Substitutions in a minibinder against adenosylhomocysteine nucleosidase

The target was a bacterial adenosylhomocysteine nucleosidase.

Target sequence: MRKLIITPMKEELEFLLQSCTKAEFYAKSAMVGRLPVVRIPDLDVTLARGGLGKVQFAVQTQHLLDTCSDWDLIVCTGAAGALADEVSVGDVVVATTTVEHDYNNKFNKRALPKFDGAQAAIADLKSVSYSTDTFNVHFGPIASGDEDVVETERKRMLHESTGALAVAWEGAGGAKACAFSRIPFVEIRGVTDTADHNAASDFEDNLGVAMNNLAALIISWINQA

Starting binder sequence: MIMTAKRARKIRNAYLSILFDIVDLLIETSSEENRKKYEAMYEIAVEQFDYYDELEEKLRKEE

Structure prediction before any mutation:
């Protein structure tokens, strides 16, 4: 199953690539259209950077989908802030659904847009025999919106309105590109912070650990699938 | 100075990082003069990215 794994930030991609190299998987560079990618042939994985924010991430994801049509699954990955109390820094959240929290249609009352993760991928990830000695894997909604969540009251409001375990920016952008292109999608995030006033420093301090834990889960998933 | 697979890999990865930055610059610029400069940088960086990737593979298979 050929997976395209897209991170918003180059630093996120670089940590994933480093984890693959450290596990002795070799990387091969390529261009897909106008975008550089890194292929990991032994995992049947391609790593790409989708850019910050829903709009750029959607545009660059769609470009990758249109230029190369043989992807089996698109994985939006990267950092997230915890919204739920049971989610800790270093944990991984697999989105059962991505909920676009900043799509506020006030002229017509509507539920927030929701994009279910690919059921086969979620089922596989639930069956992965990965040790939880160092971090936990959670399954539940992830909130998506172009907003730094750095205040406890905003964190509470988002958790209540979306039911989400974690919050990040780009998931709905990737989900929309995949829905438009009819390609299976899943969002998987590594938790770097608790979405409070410490979020910026916690993000910087914990990005490496969160991305390494996320990479460990992905590699176990591929090897057991 | 002897080129190694590890050194080639580091250089390839540096060009990857530069390519991501140039993509963002191309999206963000409204200056046609700067766009032409960024497009020229892009073409050079792609060439170097591909070159050092091929060199890394060659050297790794020899080591």
């Amino acid at each position: 199953m050929r997976k395209l794994i897209i991170t918003p930030m180059k630093e996120e991609l670089e940590f994933l690539l480093q984890s693959c190299t450290k596990a002795e998987f070799y990387a091969k560079s390529a261009m897909v259209g106008r975008l550089p990618v890194v292929r990991i042939p032994d995992l049947d994985v391609t790593l790409a950077r989708g850019g910050l924010g829903k709009v750029q991430f959607a545009v660059q994801t769609q470009h990758l989908l249109d230029t190369c049509s043989d992807w089996d699954l698109i994985v939006c990955t990267g950092a997230a802030g915890a919204l739920a109390d049971e989610v800790s820094v270093g944990d991984v959240v697999v989105a059962t659904t991505t909920v676009e929290h900043d799509y506020n249609n006030k002229f017509n009352k509507r539920a927030l847009p929701k994009f279910d993760g690919a059921q086969a991928a979620i089922a596989d990830l639930k069956s992965v025999s990965y040790s939880t000695d160092t971090f936990n894997v959670h399954f539940g909604p992830i909130a998506s919106g172009d907003e730094d969540v750095v205040e406890t009251e905003r964190k509470r409001m988002l958790h209540e309105s979306t039911g989400a375990l974690a919050v990040a920016w780009e998931g709905a952008g990737g989900a929309k590109a995949c829905a438009f292109s009819r390609i299976p999608f899943v969002e998987i995030r590594g938790v770097t912070d608790t979405a409070d006033h410490n979020a910026a420093s916690d993000f910087e301090d914990n990005l490496g650990v969160a991305m390494n834990n996320l990479a460990a889960l992905i590699i176990s998933w591929i090897n057991q699938a | 100075m002897i080129m190694t697979a590890k050194r080639a890999r580091k250089i390839r990865n540096a060009y990857l990082s530069i390519l991501f930055d140039i993509v963002d610059l191309l999206i963000e610029t409204s200056s046609e003069e700067n766009r032409k400069k960024y497009e020229a940088m892009y073409e050079i960086a792609v060439e170097q990215f591909d070159y050092y990737d091929e060199l890394e593979e060659k050297l790794r298979k020899e080591e």

All structures and changes in binding were computed, and none was measured.

Design 1 made V23Y, D24R and Y42V in the starting binder, the initial baseline, and computed binding went down sharply. Binder Val23 had rested against target Leu35, binder Asp24 had paired with target Arg49 and hydrogen-bonded to Gln56, and binder Tyr42 had bonded to the backbone of target Arg34. The variant could not be placed reliably. An arginine facing Arg49 may have been repelled, but that effect was not isolated.

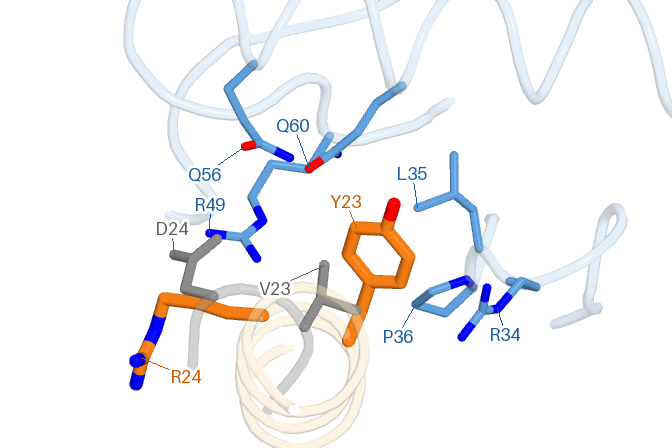
V23Y and D24R near target Leu35, Arg49 and Gln56, with old side chains gray, new ones orange and target residues blue. Throughout, dashed lines are the polar contacts of just the one model drawn; some don't hold up in repeat predictions, and the text doesn't count them.

Design 2, with F20Y, D21W and Y42Q, greatly underperformed the baseline in silico. Binder Phe20 had sat among target Lys10, Leu13, Pro36 and Arg49, and binder Asp21 had formed a salt bridge with Lys10. No dependable complex emerged. Adding a hydroxyl to a packed ring, removing the charge and replacing binder Tyr42 could each have contributed.

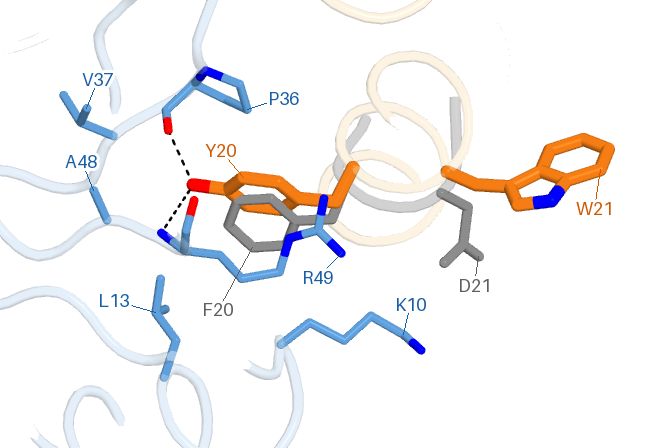
F20Y and D21W beside target Lys10, Leu13, Pro36 and Arg49.

Design 3 combined V23Q, D24E and D53H, and computed binding fell steeply. Binder Asp53 had made a salt bridge to target Lys28 and hydrogen bonds to Ser29, which a bulkier, mostly neutral histidine would probably struggle to reproduce. The other substitutions put a polar group by target Leu35 and lengthened the acid facing target Arg49. The binding mode was too uncertain to show which mattered.

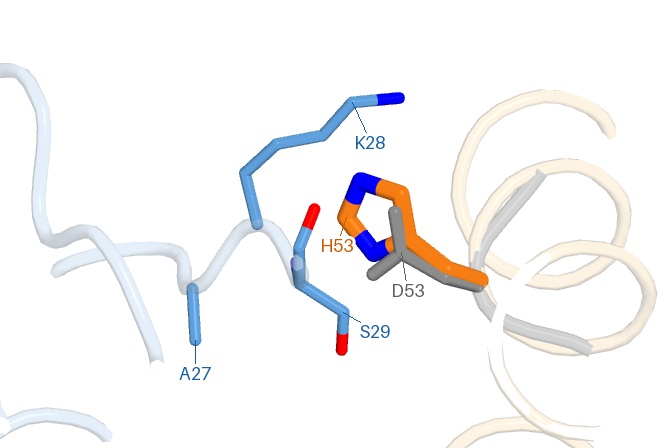
D53H laid onto the baseline pose, near target Ala27, Lys28 and Ser29.

Design 4 introduced R12M, L19I and D21A and underperformed by a wide margin in silico. Binder Arg12 had hydrogen-bonded to the backbone of target Ala27, and binder Leu19 had touched target Pro36. No trustworthy arrangement was found, though the methionine side chain was unlikely to replace that bond, and alanine could not keep the salt bridge to target Lys10.

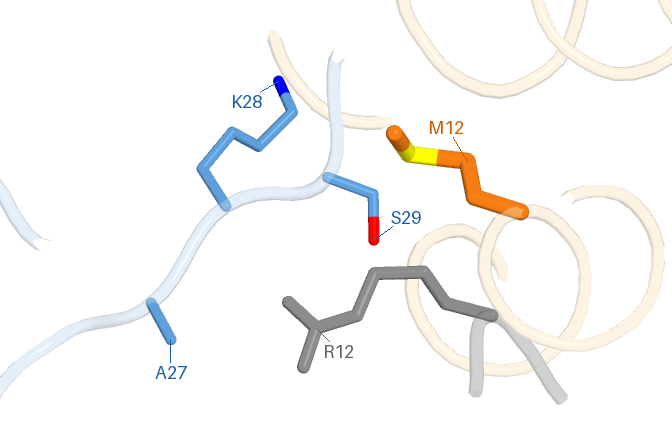
R12M next to target Ala27, Lys28 and Ser29.

Design 5 carried E57P alone, and computed binding dropped far below the baseline. Binder Glu57 had paired with target Lys28, and the variant had no well-defined placement. Proline removed the charge and, lacking a backbone NH, may also have disrupted the binder's second helix.

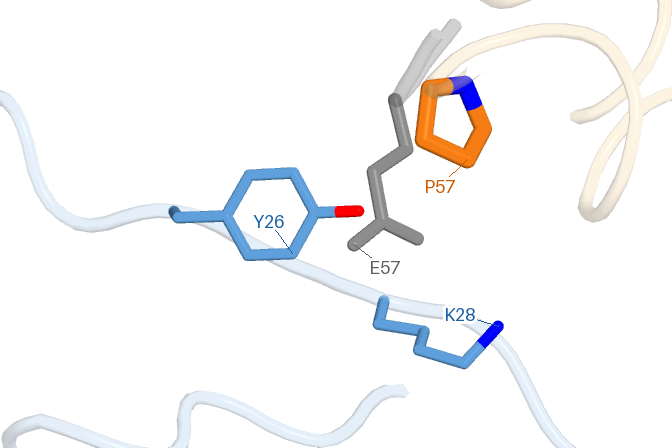
E57P near target Tyr26 and Lys28.

Design 6, with I22L, F49Y and E57D, outperformed the baseline in silico. Binder Phe49 had lain against target Ser29, Met31 and Pro36. Tyrosine kept the Ser29 contact and hydrogen-bonded to the backbone of target Val37, while binder Tyr42 picked up contact with Met31. Binder position 22 had no lasting target contact before or after, and the shorter Asp57 only grazed target Lys28. The new hydrogen bond was a plausible source of the gain, though F49Y was not tested alone. All three substitutions were carried forward.

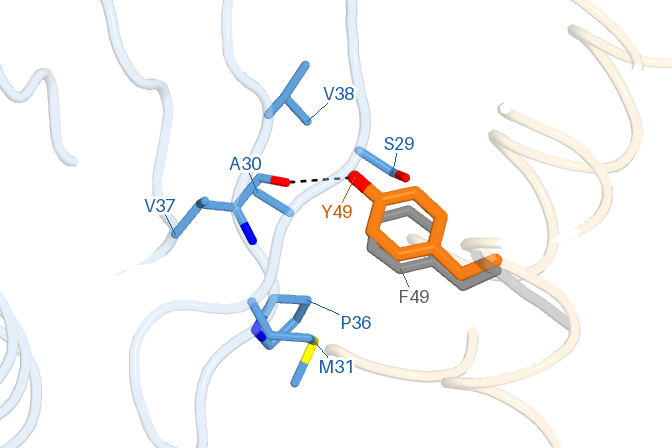
F49Y among target Ser29, Met31, Pro36 and Val37.

Design 7 made F20L, which sent computed binding sharply down. Leucine retained the contacts with target Lys10, Pro36 and Arg49, including the hydrogen bond from the binder backbone to Arg49, but no longer reached target Leu13. The larger, flat phenyl ring apparently filled this site better.

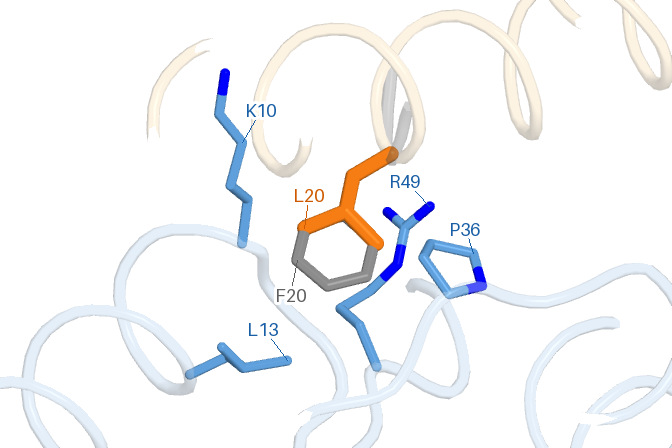
F20L with target Lys10, Leu13, Pro36 and Arg49.

Design 8 introduced D50F, and computed binding went up. Binder Asp50 had only brushed target Ser29, whereas phenylalanine lay across Ser29, Ala30 and Met31, probably burying surface that the small, charged side chain had left open. Binder Arg9 also gained contact with target Thr21. The backbone of binder Tyr49 gained a hydrogen bond to Ser29, while binder Asp53 lost one. D50F joined the baseline.

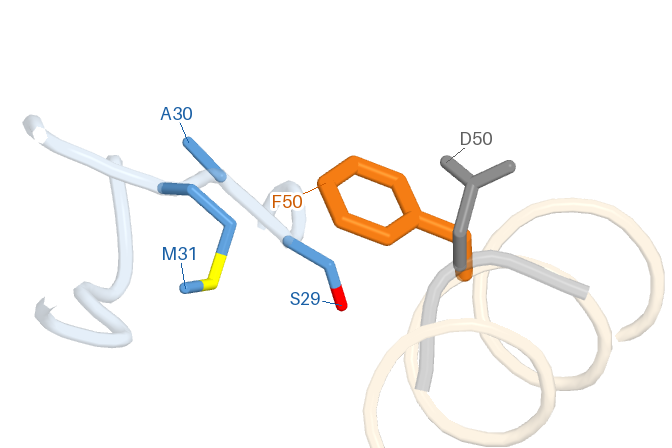
D50F beside target Ser29, Ala30 and Met31.

Design 9 combined F20E, I27R and Y42F and heavily underperformed in silico. Charges replaced binder Phe20 in its largely nonpolar site and binder Ile27 against target Gln56. Binder Tyr42 also lost the hydroxyl that presumably bonded to the backbone of target Arg34. Any of these could have hurt, and the modelled complex was too uncertain to read.

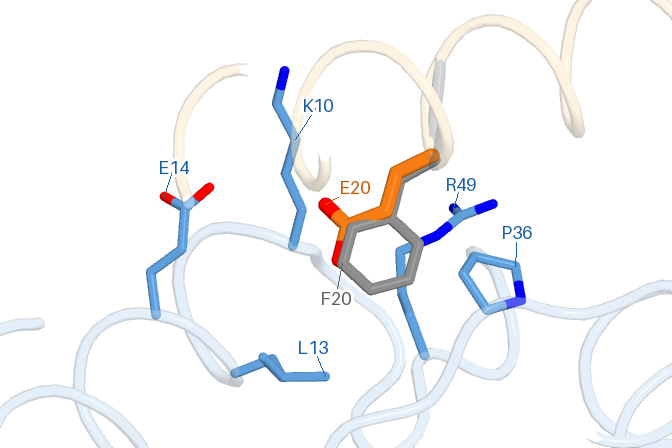
F20E laid onto the baseline pose, near target Lys10, Leu13, Glu14, Pro36 and Arg49.

With D24T, I27Y and Y49N in design 10, computed binding went down. Binder Thr24 hydrogen-bonded to target Arg49 but gave up the salt bridge and the bond to Gln56, which binder Tyr27 still touched. Binder Asn49 bonded to target Ser29 but not Val37, and binder Leu16 lost contact with target Pro36. New contacts from binder Ser17 to target Glu14 and binder Asp21 to target Lys10 seemingly did not compensate.

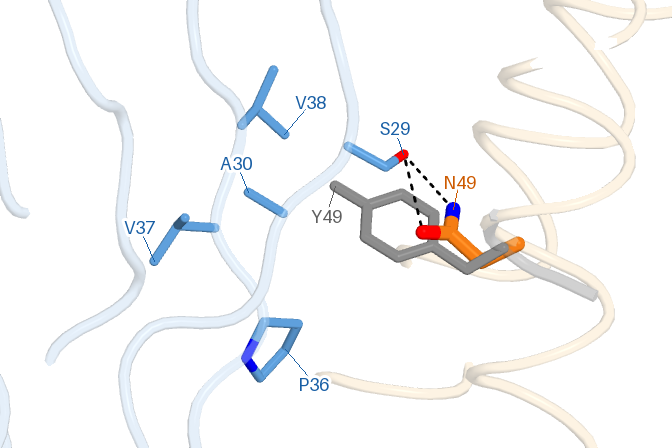
Y49N near target Ser29, Pro36 and Val37.

Design 11 carried S30T, N34D and Y49W and roughly matched the baseline in silico. Binder positions 30 and 34 had no persistent target contact in either form. Tryptophan lost the bond to target Val37 but hydrogen-bonded to Ser29 and spread over Ser29, Ala30, Met31, Pro36 and Val37, while binder Val46 lost touch with Met31. Broader packing may have balanced the losses. The substitutions were not kept.

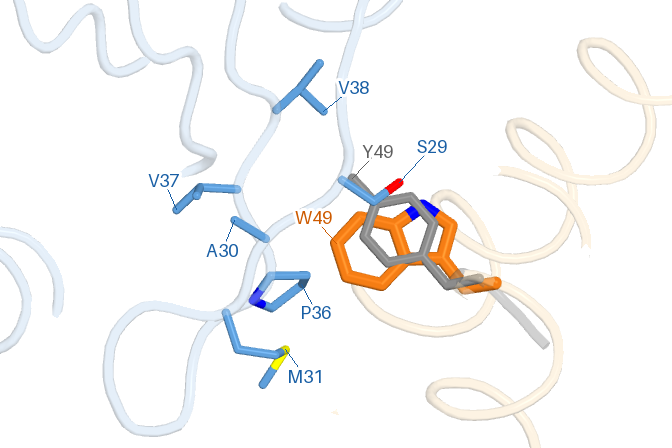
Y49W among target Ser29, Ala30, Met31, Pro36 and Val37.

Design 12 made F20L, D21E and Y49M, and computed binding went far down. Binder Leu20 again missed target Leu13, and binder Met49 touched target Ser29 without bonding to Val37. Binder Glu21 preserved the salt bridge to target Lys10, but binder Leu16 and Tyr42 lost their contacts with target Val38 and Met31, respectively. Given design 7, F20L could have accounted for much of the drop.

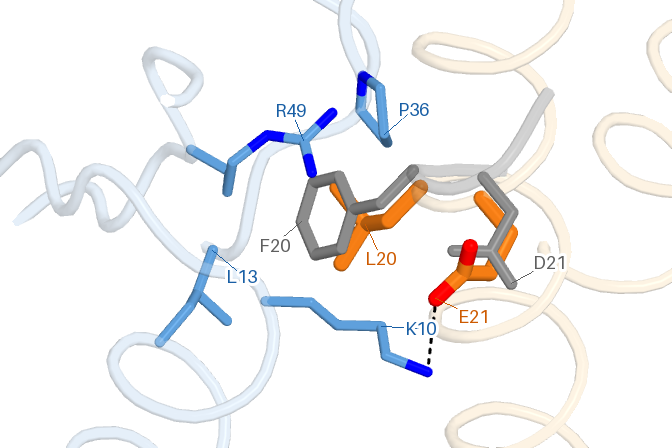
F20L and D21E beside target Lys10, Leu13, Pro36 and Arg49.

Design 13, with I27V, F50Y and D53E, strongly underperformed in silico. It shortened the side chain against target Gln56, added a hydroxyl to the ring over target Ser29, Ala30 and Met31, and lengthened the acid engaging target Lys28 and Ser29. With no credible placement for the variant, the cause stayed unresolved.

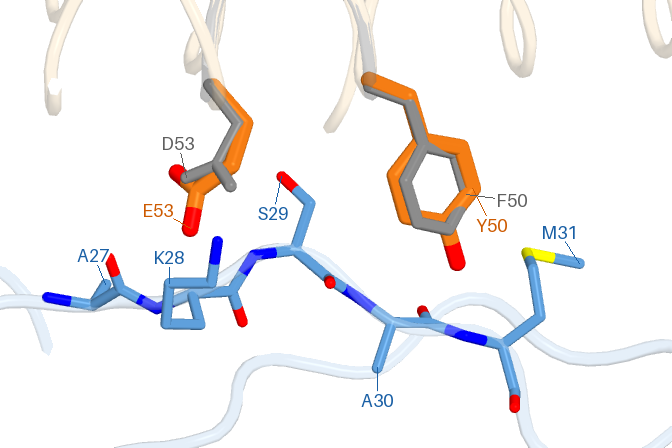
F50Y and D53E laid onto the baseline pose, along target Lys28, Ser29, Ala30 and Met31.

Design 14 introduced R9M and left computed binding essentially unchanged. Methionine touched target Thr21 as arginine had, and binder Ser17 gained a hydrogen bond to target Glu14. The Thr21 contact therefore seemed not to need a charge. The baseline kept its arginine.

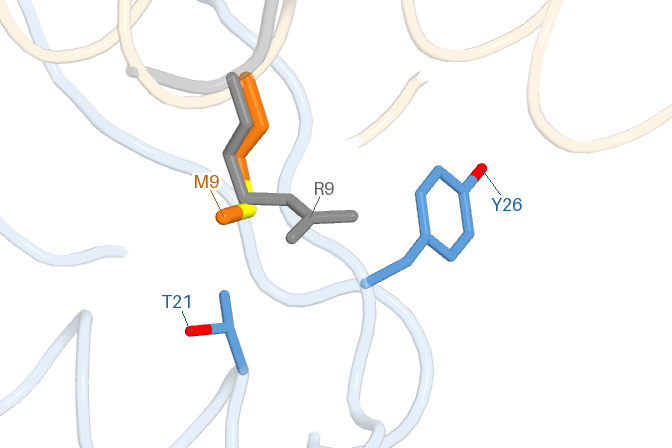
R9M near target Thr21 and Tyr26.

Design 15 carried R12Y, and computed binding fell a long way. In this baseline, binder Arg12 only skimmed target Ala27 and Ser29, and tyrosine was similarly marginal at target Ser29 and Val38, so local contacts explained little. Elsewhere, binder Arg9 left target Thr21, binder Leu16 left target Pro36, and binder Asp53 lost its salt bridge to target Lys28 while regaining a bond to Ser29. The rigid ring may have shifted how the binder sat.

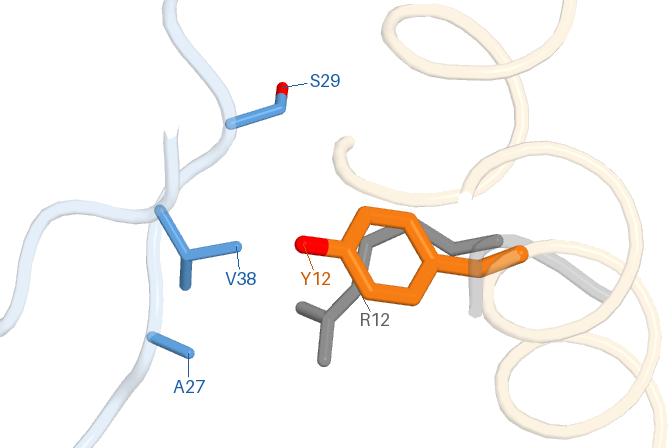
R12Y next to target Ala27, Ser29 and Val38.

Design 16 combined A14K, V23I and I44E and outperformed the baseline in silico. Binder Val23 had contacted target Leu35, whereas the larger isoleucine met Pro36. Binder Asp53 regained a hydrogen bond to target Ser29 as the backbone of binder Tyr49 lost its own. Binder positions 14 and 44 made no sustained target contact before or after. Better nonpolar fit at position 23 or a more polar binder surface could have helped, but neither was tested separately. All three substitutions were kept.

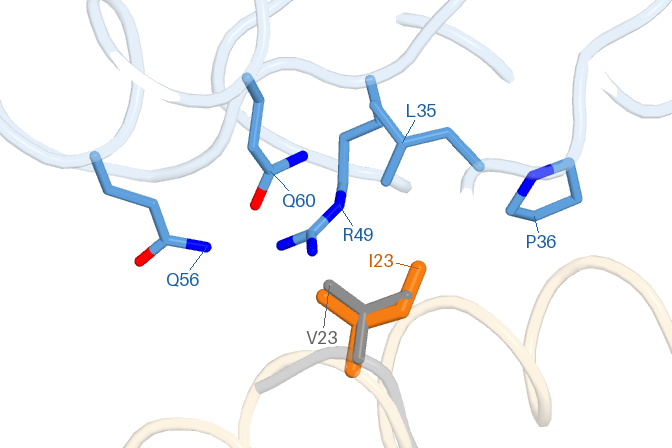
V23I near target Leu35, Pro36 and Arg49.

Design 16 was the best overall, carrying A14K, I22L, V23I, I44E, F49Y, D50F and E57D. It far outperformed the starting binder in silico, and its interface was predicted with confidence.

Final sequence: MIMTAKRARKIRNKYLSILFDLIDLLIETSSEENRKKYEAMYEEAVEQYFYYDELEDKLRKEE

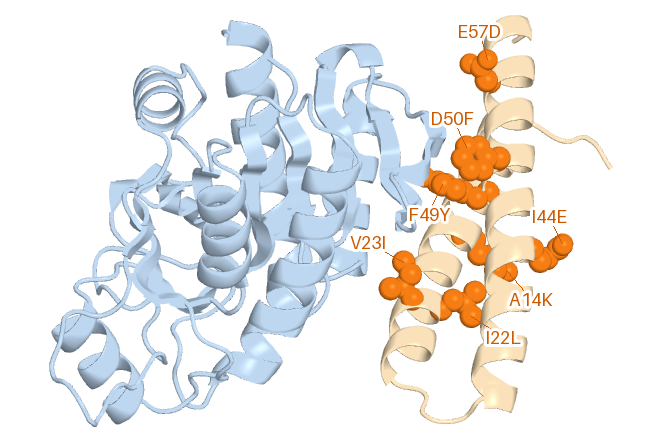
The whole final complex, with the target pale blue, the binder pale orange and side chains that differ from the start as orange spheres.

On the binder's first helix, the predictions favored phenylalanine at position 20, reaching target Leu13, with aliphatic side chains at 16, 19 and 23 around target Pro36. The best design also retained binder Asp21 and Asp24 opposite target Lys10 and Arg49, and binder Ile27 against target Gln56. On the second helix, they favored tyrosines at 42 and 49 bonding to the backbone of target Arg34 and Val37, phenylalanine at 50 covering target Ser29 to Met31, and aspartate at 53 engaging target Lys28 and Ser29. Of these preferences, only those at 20 and 50 rested on single substitutions. Methionine at binder position 9 appeared tolerated, as did tryptophan at 49.

The predictions argued against leucine at binder position 20, tyrosine at 12 and proline at 57. Designs that altered binder Asp21, Asp24, Ile27, Tyr42 or Asp53, or put a nonaromatic residue at 49, also underperformed in silico, though always alongside other substitutions.